The target is a Kazal-like domain-containing protein from Sophophora: MHMLLNVLLVSLVLGQVSARCPERCPDTEEVVWARSPFCNAYRNKCYFDKAKCQNPELTITSKFECQKYCATSCGAVYQPTGGIYNGVLKKFSNECEKLAHSCITGETFVDI

The starting binder is an antibody Fv, with heavy- and light-chain variable domains: VH: DVQLQESGPGLVKPSQSLSLTCTVTGYSIDRDYNSNWIRQFPGNELEWMGYISYYGRTYYNPSLKSRISITRDTSKNQFFLQLNPVTTEDTATYYCARDFFLELDDGYWGQGTLVTVSA VL: DIKMTQSPSLMSASPGEKVTMTCSASSSVKYFYWYQQKPRSSPKPWIYLASNLVSGVPARFSGSGSGTSYSLTISSMEAEDAATYYCQQDKSASMTFGAGTKLEIK

The predicted pose of the binder on its target:
């Protein structure tokens, strides 16, 4: 009875901690390449961890292998997103288009 | 230097098609920037009409979706507006513009061209 | 569509006065901008993402706000600031402008 309750309480605490995703990431550019199944380029490990929290199947790969799988088309849904790269603010029509651009170019954005 | 220049007929009859050209110099329309059409009515109200993205995808104001077409010719660095059919309520100054929403220092508009729709 | 309401529609200010104009949205917006337009000229981007000045905009301008309520402030009015100012929002499928605030010099 006591051991089952303690295991349950520890699991709840650990589950609560592991369910928390980074909300803010540093601006450092240390690009992480990852797929599931499409390739995406992430500005740094923190951005990758945030994405993996939403998609646990996301797997780190090399740039060369990853870029073989950049998305080539996206839906015509207008839900604009954007970010800053080298001091330049850029807008994309949706998240798919932003991720495709980053995959193709290696340019990764700081969230705004 | 970046320049956008609108051209086309200044007078169009109701029920016909309005066609405008934007000629772009100083950057390539298929690289980094979306190509917009915006109009300003005689009462000064502004309306975003739509854009064609640098990768060739179009996004239209839902209010115009049945009447609007935006296309481009990347070899001439030009993009186009077609609005069909028009009514007298389409009388406005028409602007072409580069990515005026998010770009630091890069919100370039053409000088505008007045299109009058009348019998 | 998100309706943008600017207030006042017309205002005047003397040189050196502080000017504040407002823009409210019918629901929360994602991206928010201000434009300046002078007669016989195209609108010019002025303030982007609610509070950032476009390059070349004088430092006496500022923008603030979030959600549904935004404002543009001129700390000290100058004659060259007489113009019409438009707000604009950008969110999914809904991209709209306010009707403008015309600012005149007294």
């Amino acid at each position: 009875m006591h051991m089952l309750l303690n295991v349950l309480l520890v699991s709840l605490v650990l589950g609560q901690v592991s369910a928390r995703c980074p909300e803010r990431c540093p601006d450092t550019e240390e690009v992480v390449w990852a797929r599931s199944p499409f390739c995406n380029a992430y500005r740094n490990k923190c951005y990758f961890d945030k994405a993996k929290c939403q998609n646990p199947e996301l797997t780190i790969t090399s740039k060369f292998e990853c870029q073989k799988y950049c998305a080539t088309s996206c839906g015509a849904v207008y839900q604009p997103t954007g970010g800053i790269y080298n001091g330049v603010l850029k807008k994309f029509s949706n998240e798919c288009e932003k991720l495709a651009h980053s995959c193709i170019t290696g340019e990764t954005f700081v969230d705004i | 230097d970046v320049q956008l220049q609108e051209s086309g007929p200044g007078l169009v009859k109701p029920s016909q098609s309005l066609s405008l050209t934007c000629t772009v110099t100083g950057y390539s329309i298929d690289r980094d920037y979306n190509s917009n059409w915006i109009r300003q009515f005689p009462g000064n109200e502004l309306e975003w009409m739509g854009y064609i993205s640098y990768y060739g995808r179009t996004y239209y104001n839902p209010s115009l979706k049945s009447r609007i077409s935006i296309t481009r010719d990347t070899s001439k660095n030009q993009f186009f507006l077609q609005l069909n059919p028009v009514t007298t309520e389409d009388t406005a100054t028409y602007y072409c513009a580069r990515d005026f929403f998010l770009e630091l220092d890069d919100g370039y508009w053409g000088q505008g061209t007045l299109v009058t729709v009348s019998a | 569509d998100i309706k943008m309401t600017q207030s006042p529609s017309l205002m005047s200010a003397s040189p050196g006065e502080k000017v504040t104009m407002t823009c409210s949205a019918s629901s929360s917006v994602k991206y928010f901008y201000w434009y300046q337009q002078k007669p016989r000229s195209s609108p010019k981007p002025w303030i982007y993402l609610a509070s950032n000045l476009v390059s070349g905009v004088p430092a006496r301008f500022s923008g603030s706000g979030s959600g549904t309520s935004y404002s543009l402030t001129i700390s000290s009015m100058e004659a060259e600031d007489a113009a019409t100012y438009y707000c604009q929002q950008d969110k999914s499928a809904s991209m709209t402008f306010g009707a403008g605030t015309k600012l005149e010099i007294k």

Residues are numbered sequentially along each chain, not by an antibody scheme. The site on the target comprises a loop running through Y78 and P80, a strand carrying L89, K90 and K91, the nearby S93, and a helix bearing E97 and H101. Every structure and binding outcome described here is a computational prediction, not a measurement. Each variant is built on, and compared with, the best design so far, called the template.

## Two tyrosines and an aspartate

What happens with heavy-chain Y55→L + heavy-chain Y59→F + light-chain D90→T? The variant ranks worse, and the starting design remains the template.

In the template, Y55 hydrogen-bonds to target S93 and rests against E97, while Y59 lies along target A76, V77, Y78 and S93. D90 hydrogen-bonds to target Y78 and forms a salt bridge with target K91. The mutations remove both tyrosine hydroxyls and a negative charge, and the variant has no reliably modelled pose. Lost polar bonds may be responsible, but no single mutation can be blamed.

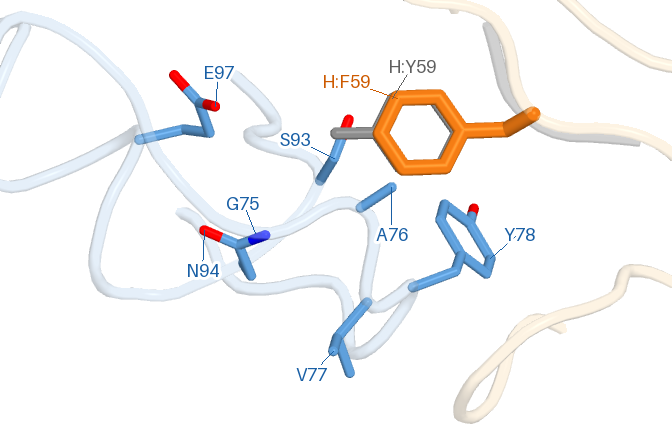
Heavy-chain Y59→F, laid onto the template's pose near target A76, V77, Y78 and S93, with the old side chain gray, the new one orange and target residues blue. In every panel, a dashed line is a polar contact in that particular model; the text counts only contacts that most of the models share.

## Heavy-chain position 57

How does heavy-chain R57→N fare? It is predicted to boost binding and becomes the template.

Arginine in this CDR-H2 position hydrogen-bonds to the backbone of target C74. Asparagine keeps that bond and adds one to target E97, suggesting that a compact amide fits well between loop and helix. Heavy-chain S53 also gains a hydrogen bond to E97, and heavy-chain Y51 and Y55 settle against target S93 and A100, respectively. The salt bridge from heavy-chain D32 to target K90 is lost.

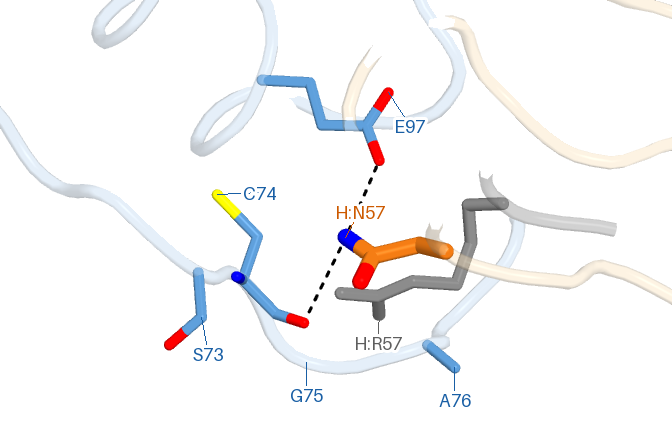
Heavy-chain R57→N beside target C74 and E97.

## Mutations in three loops

What comes of heavy-chain Y55→H + heavy-chain L102→I + light-chain Y31→D? The combination is computed to be strongly unfavorable and is set aside.

Y55 now lies along the target helix at E97, A100, H101 and I104, hydrogen-bonding to the H101 backbone. L102 leans on target L89 and K90. Y31 covers target P80 and K91 and hydrogen-bonds to the G82 backbone. Histidine is smaller than tyrosine, isoleucine branches earlier than leucine, and aspartate puts a charge in place of a ring. Any of these could spoil the fit, and the variant's placement is too uncertain to tell which.

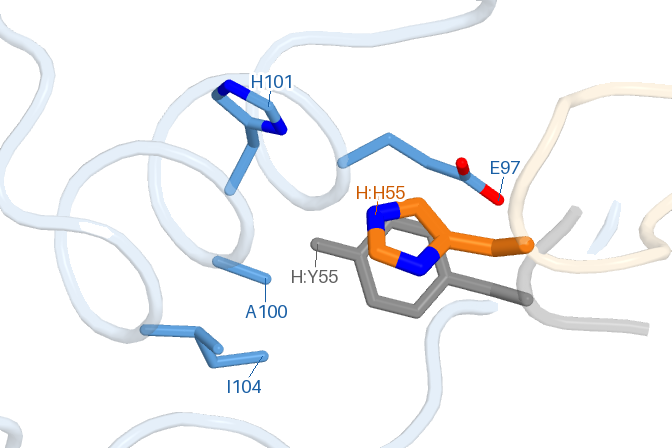
Heavy-chain Y55→H near target E97, A100, H101 and I104.

## Positions 57, 31 and 92

Where does heavy-chain N57→R + light-chain Y31→A + light-chain S92→F rank? It ranks much worse, so the template stays.

Restoring arginine gives up the asparagine that bonds to target E97. Alanine strips away the ring that covers target P80, and phenylalanine adds bulk where serine only brushes target Y78, Q79 and P80. No dependable pose emerges. The arginine is already unfavorable compared with asparagine, but the contributions of the other mutations cannot be separated.

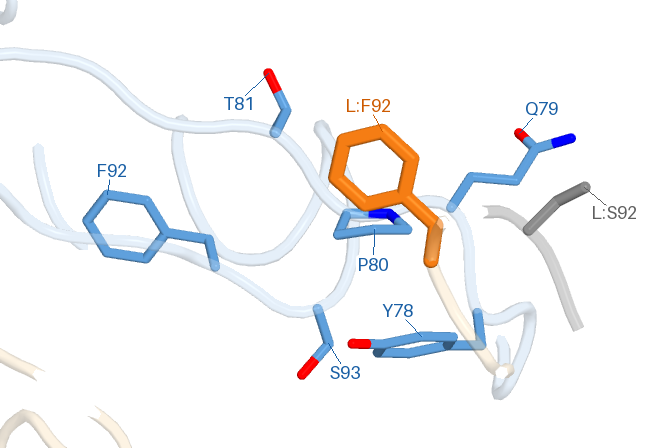
Light-chain S92→F, laid onto the template's pose near target Y78, Q79 and P80.

## Light-chain position 31

What does light-chain Y31→V do alone? It is predicted to diminish binding sharply and is dropped.

Tyrosine in CDR-L1 offers a flat ring to target P80 and K91, and reaches the G82 backbone for a hydrogen bond. Valine is hydrophobic but short, with no polar group on its side chain, and the complex can no longer be modelled with confidence. The position probably needs tyrosine's reach, ring or hydroxyl, which would also fit the results for the variants containing aspartate and alanine.

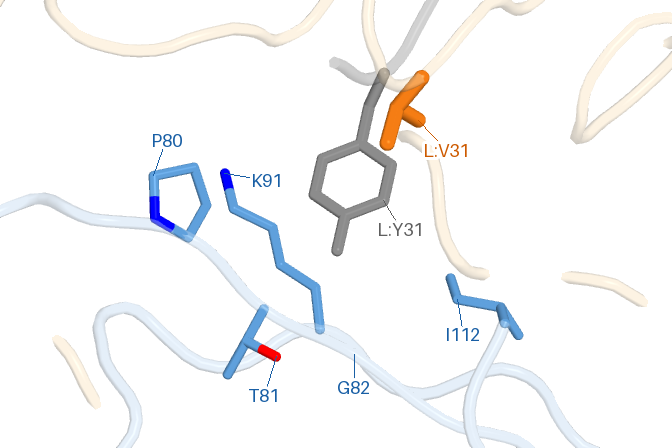
Light-chain Y31→V near target P80, G82 and K91.

## Light-chain position 91

What is the effect of light-chain K91→S? The ranking is essentially unchanged, and the template is kept.

This CDR-L3 lysine only grazes target Y78 and P80, and serine does the same. Its length and charge appear to contribute little in this setting.

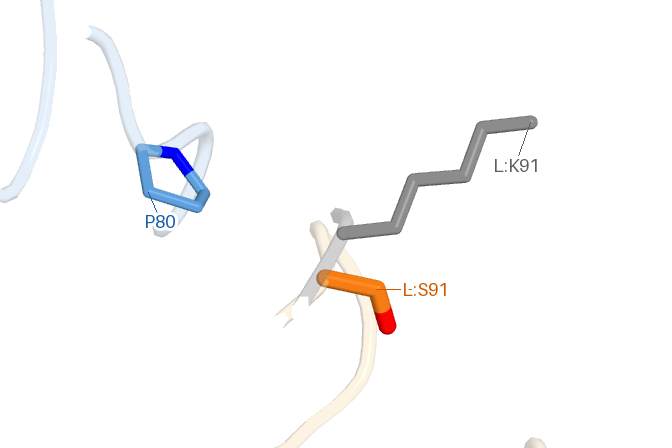
Light-chain K91→S near target P80.

## Light-chain position 90

How does the design respond to light-chain D90→N? This mutation is computed to be highly unfavorable and is not retained.

Aspartate sits against target Y78, hydrogen-bonds to it and pairs with the positive charge of target K91. Asparagine has nearly the same shape and can still form hydrogen bonds, but it cannot form a salt bridge. The variant has no trustworthy pose. Because so little else changes, the negative charge is probably what this position needs.

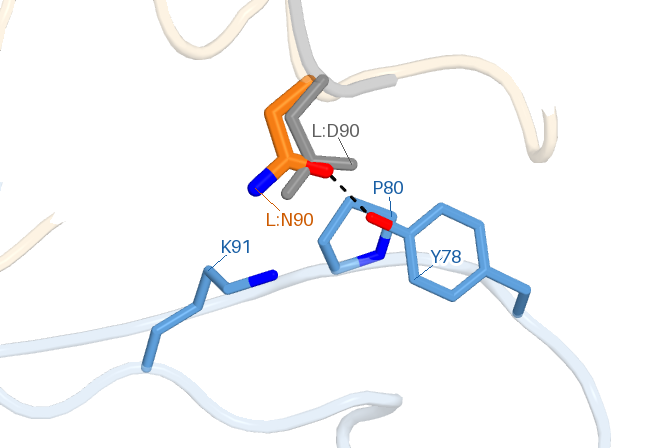
Light-chain D90→N beside target Y78 and K91.

## Positions 102, 31 and 90

What follows from heavy-chain L102→V + light-chain Y31→R + light-chain D90→A? The variant ranks far worse and leaves the template in place.

Valine shortens the side chain lying against target L89 and K90. Arginine replaces the ring over target P80 and brings positive charge near target K91, just as alanine removes that lysine's acidic partner. The prediction cannot place the binder reliably. This agrees with the single mutations at light-chain 31 and 90, but says little about valine at heavy-chain 102.

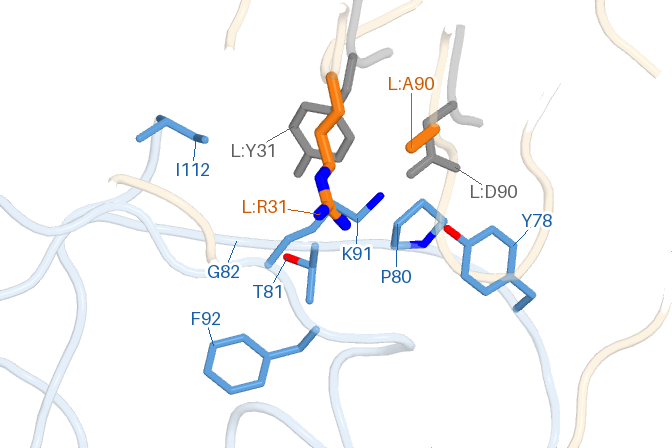
Light-chain Y31→R + D90→A, laid onto the template's pose near target Y78, P80, G82 and K91.

## Heavy-chain position 101

What does heavy-chain F101→L bring? Predicted binding stays about level, and the mutation is not adopted.

Phenylalanine in CDR-H3 rests against target K91, whereas leucine makes only glancing contact with target L89 and K91. On this template, a fairly large aliphatic side chain seems an adequate substitute for the ring.

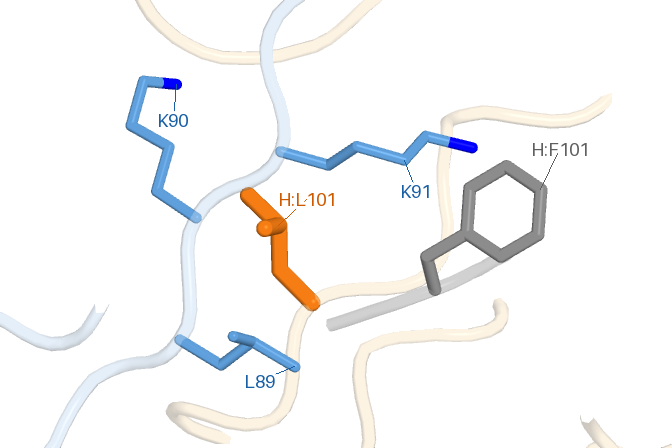
Heavy-chain F101→L near target L89, K90 and K91, with the template laid onto the variant's pose.

## A framework position

How does light-chain Y48→F compare? It ranks about the same, so the template is unchanged.

Tyrosine touches target L89, while phenylalanine has no consistent target contact. Elsewhere, heavy-chain D32 regains its salt bridge with target K90, and heavy-chain Y55 loses touch with target I104. These shifts may cancel out, or may each matter little.

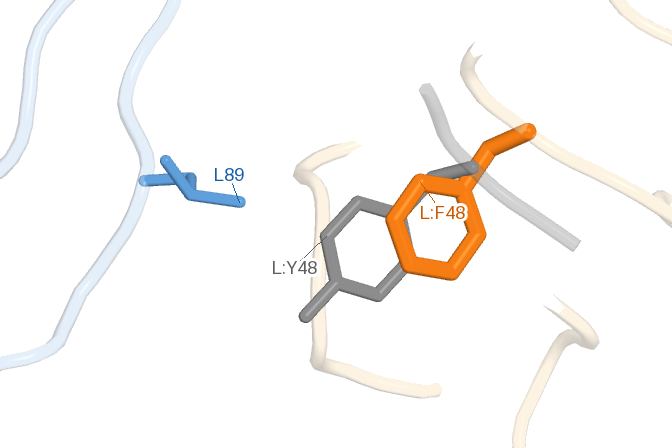
Light-chain Y48→F near target L89.

## Heavy-chain position 107

What happens with heavy-chain G107→D? It is computed to be favorable and is carried forward into the template.

Neither glycine nor aspartate makes lasting contact with the target from this CDR-H3 position. Heavy-chain D32 recovers its salt bridge with target K90, and heavy-chain Y55 leaves target I104. The same shifts accompany light-chain Y48→F without benefit, so the contacts do not explain the gain. An indirect effect on loop shape is possible.

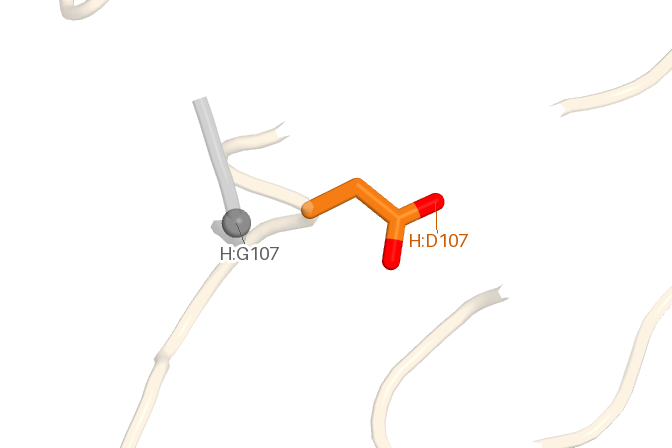
Heavy-chain G107→D, with no target residue close enough to be drawn.

## Light-chain position 91 again

What does light-chain K91→S do on the current template? Here it ranks worse and is left out.

Both side chains again only skim target Y78 and P80, but heavy-chain F101 loses its contact with target K91. That indirect loss may contribute, though the local contacts offer no explanation. The same mutation can evidently rank differently on different templates.

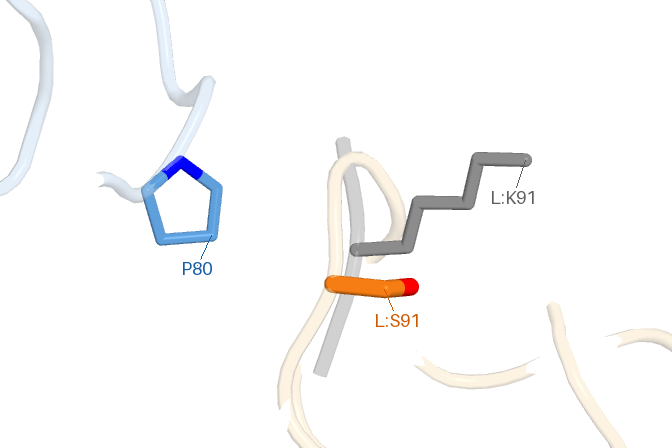
Light-chain K91→S on the current template, near target P80.

## Mutations in CDR-H2 and CDR-L3

What results from heavy-chain Y55→L + light-chain K91→S + light-chain A93→G? Together they are predicted to boost binding greatly, and all three enter the template.

Y55 lies against target E97 and H101, whereas leucine contacts target T72 instead. Heavy-chain N57 gains a hydrogen bond to the target T72 backbone and nestles against C74, and heavy-chain Y59 bonds to the target G75 backbone. Serine at light-chain 91 stays peripheral, and glycine at 93 preserves the backbone-to-backbone hydrogen bond with target Y78. Heavy-chain F101 parts from target K91, and light-chain Y48 and L49 part from target L89.

A closer fit of CDR-H2 to the target loop may explain the gain, but credit belongs to the set. Y55→L also appears in an unfavorable combination, K91→S does not help alone, and A93→G is never tested separately.

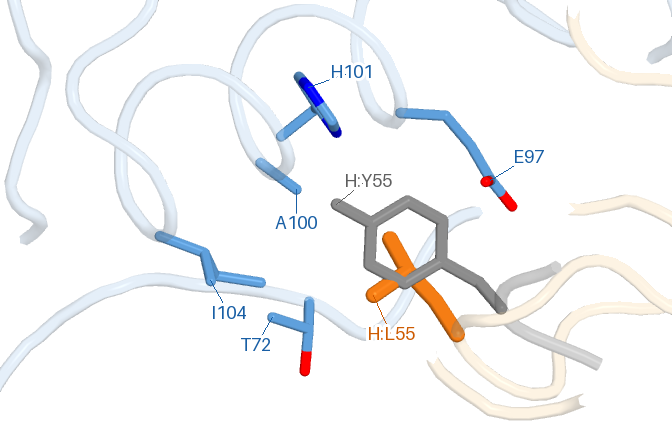
Heavy-chain Y55→L with target T72, E97 and H101.

## Heavy-chain position 102

How does heavy-chain L102→R fare? It is computed to be unfavorable, and leucine stays.

Leucine lies along target L89, K90 and K91, with its backbone hydrogen-bonded to that of L89. Arginine keeps only a faint contact with L89, and heavy-chain E103 loses its hold on that residue. New contacts from heavy-chain L55 to target E97 and heavy-chain F101 to target K91 do not compensate. A long, positive side chain probably suits this lysine-bearing strand poorly.

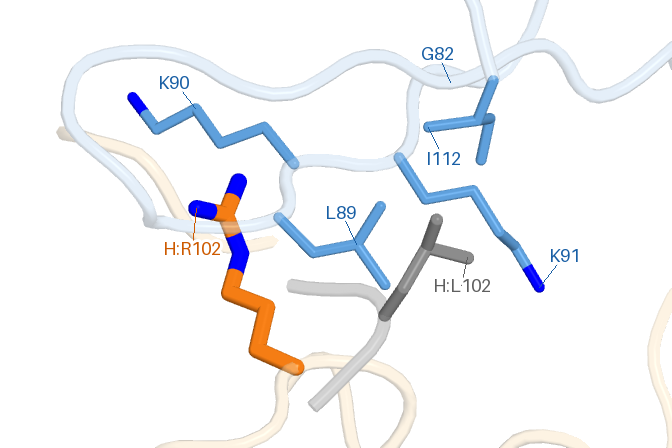
Heavy-chain L102→R beside target L89, K90 and K91.

## Heavy-chain position 101 again

Where does heavy-chain F101→V rank? It ranks much worse and is discarded.

Phenylalanine now rests on target V88 and K90, while valine scarcely reaches target K91. Heavy-chain N57 loses its bond to the target T72 backbone. Heavy-chain L55, light-chain Y33 and light-chain L49 gain contacts with target E97, K91 and L89, respectively, without making up the difference. Valine may be too short, or branch too near the backbone, although the tolerated leucine was tested on an earlier template.

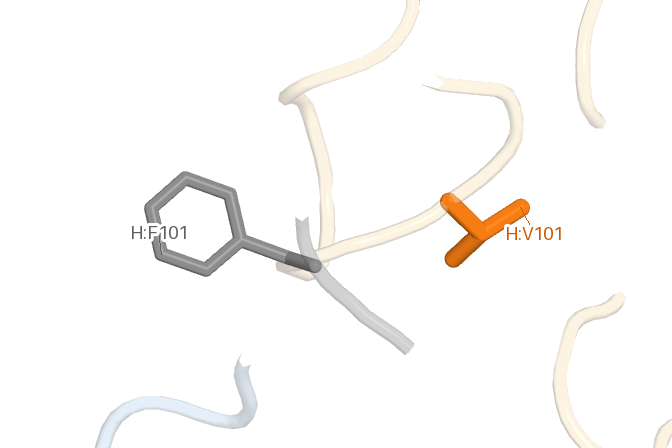
Heavy-chain F101→V, with the template laid onto the variant's pose and no target residue close enough to be drawn.

## What the predictions favor

The best design carries heavy-chain Y55→L + R57→N + G107→D and light-chain K91→S + A93→G. It ranks far better than the start, and its predicted interface is moderately confident.

Its sequence is: VH: DVQLQESGPGLVKPSQSLSLTCTVTGYSIDRDYNSNWIRQFPGNELEWMGYISYLGNTYYNPSLKSRISITRDTSKNQFFLQLNPVTTEDTATYYCARDFFLELDDDYWGQGTLVTVSA VL: DIKMTQSPSLMSASPGEKVTMTCSASSSVKYFYWYQQKPRSSPKPWIYLASNLVSGVPARFSGSGSGTSYSLTISSMEAEDAATYYCQQDSSGSMTFGAGTKLEIK

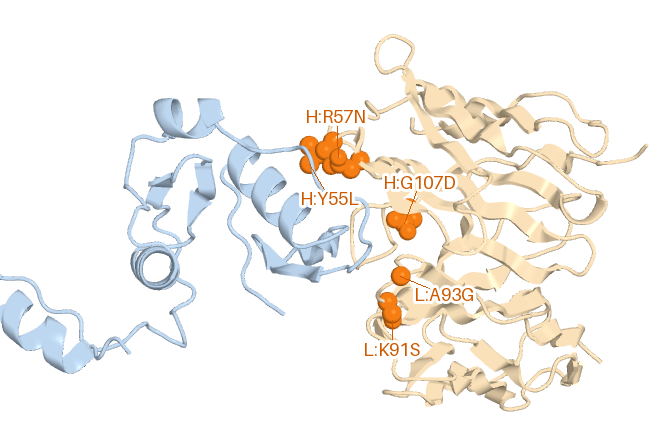
The final complex, with the target pale blue, the binder pale orange and side chains that differ from the start as orange spheres.

The predictions most clearly favor a negative charge at light-chain 90, facing target Y78 and K91, and tyrosine at light-chain 31, covering target P80 and reaching G82. They also favor asparagine at heavy-chain 57, linking the target's T72 and C74 backbone to E97. Heavy-chain Y51 and Y59 supply rings against target Y78 and S93, though neither is tested alone. Along the target strand from V88 to K91, sizeable hydrophobic side chains are preferred at heavy-chain 101 and 102.

Aspartate at heavy-chain 107 is favored without direct contact, while leucine at heavy-chain 55, serine at light-chain 91 and glycine at light-chain 93 are supported only as a set. The changes to avoid are neutralizing light-chain D90, shrinking light-chain Y31 or heavy-chain F101 to valine, and placing arginine at heavy-chain 57 or 102.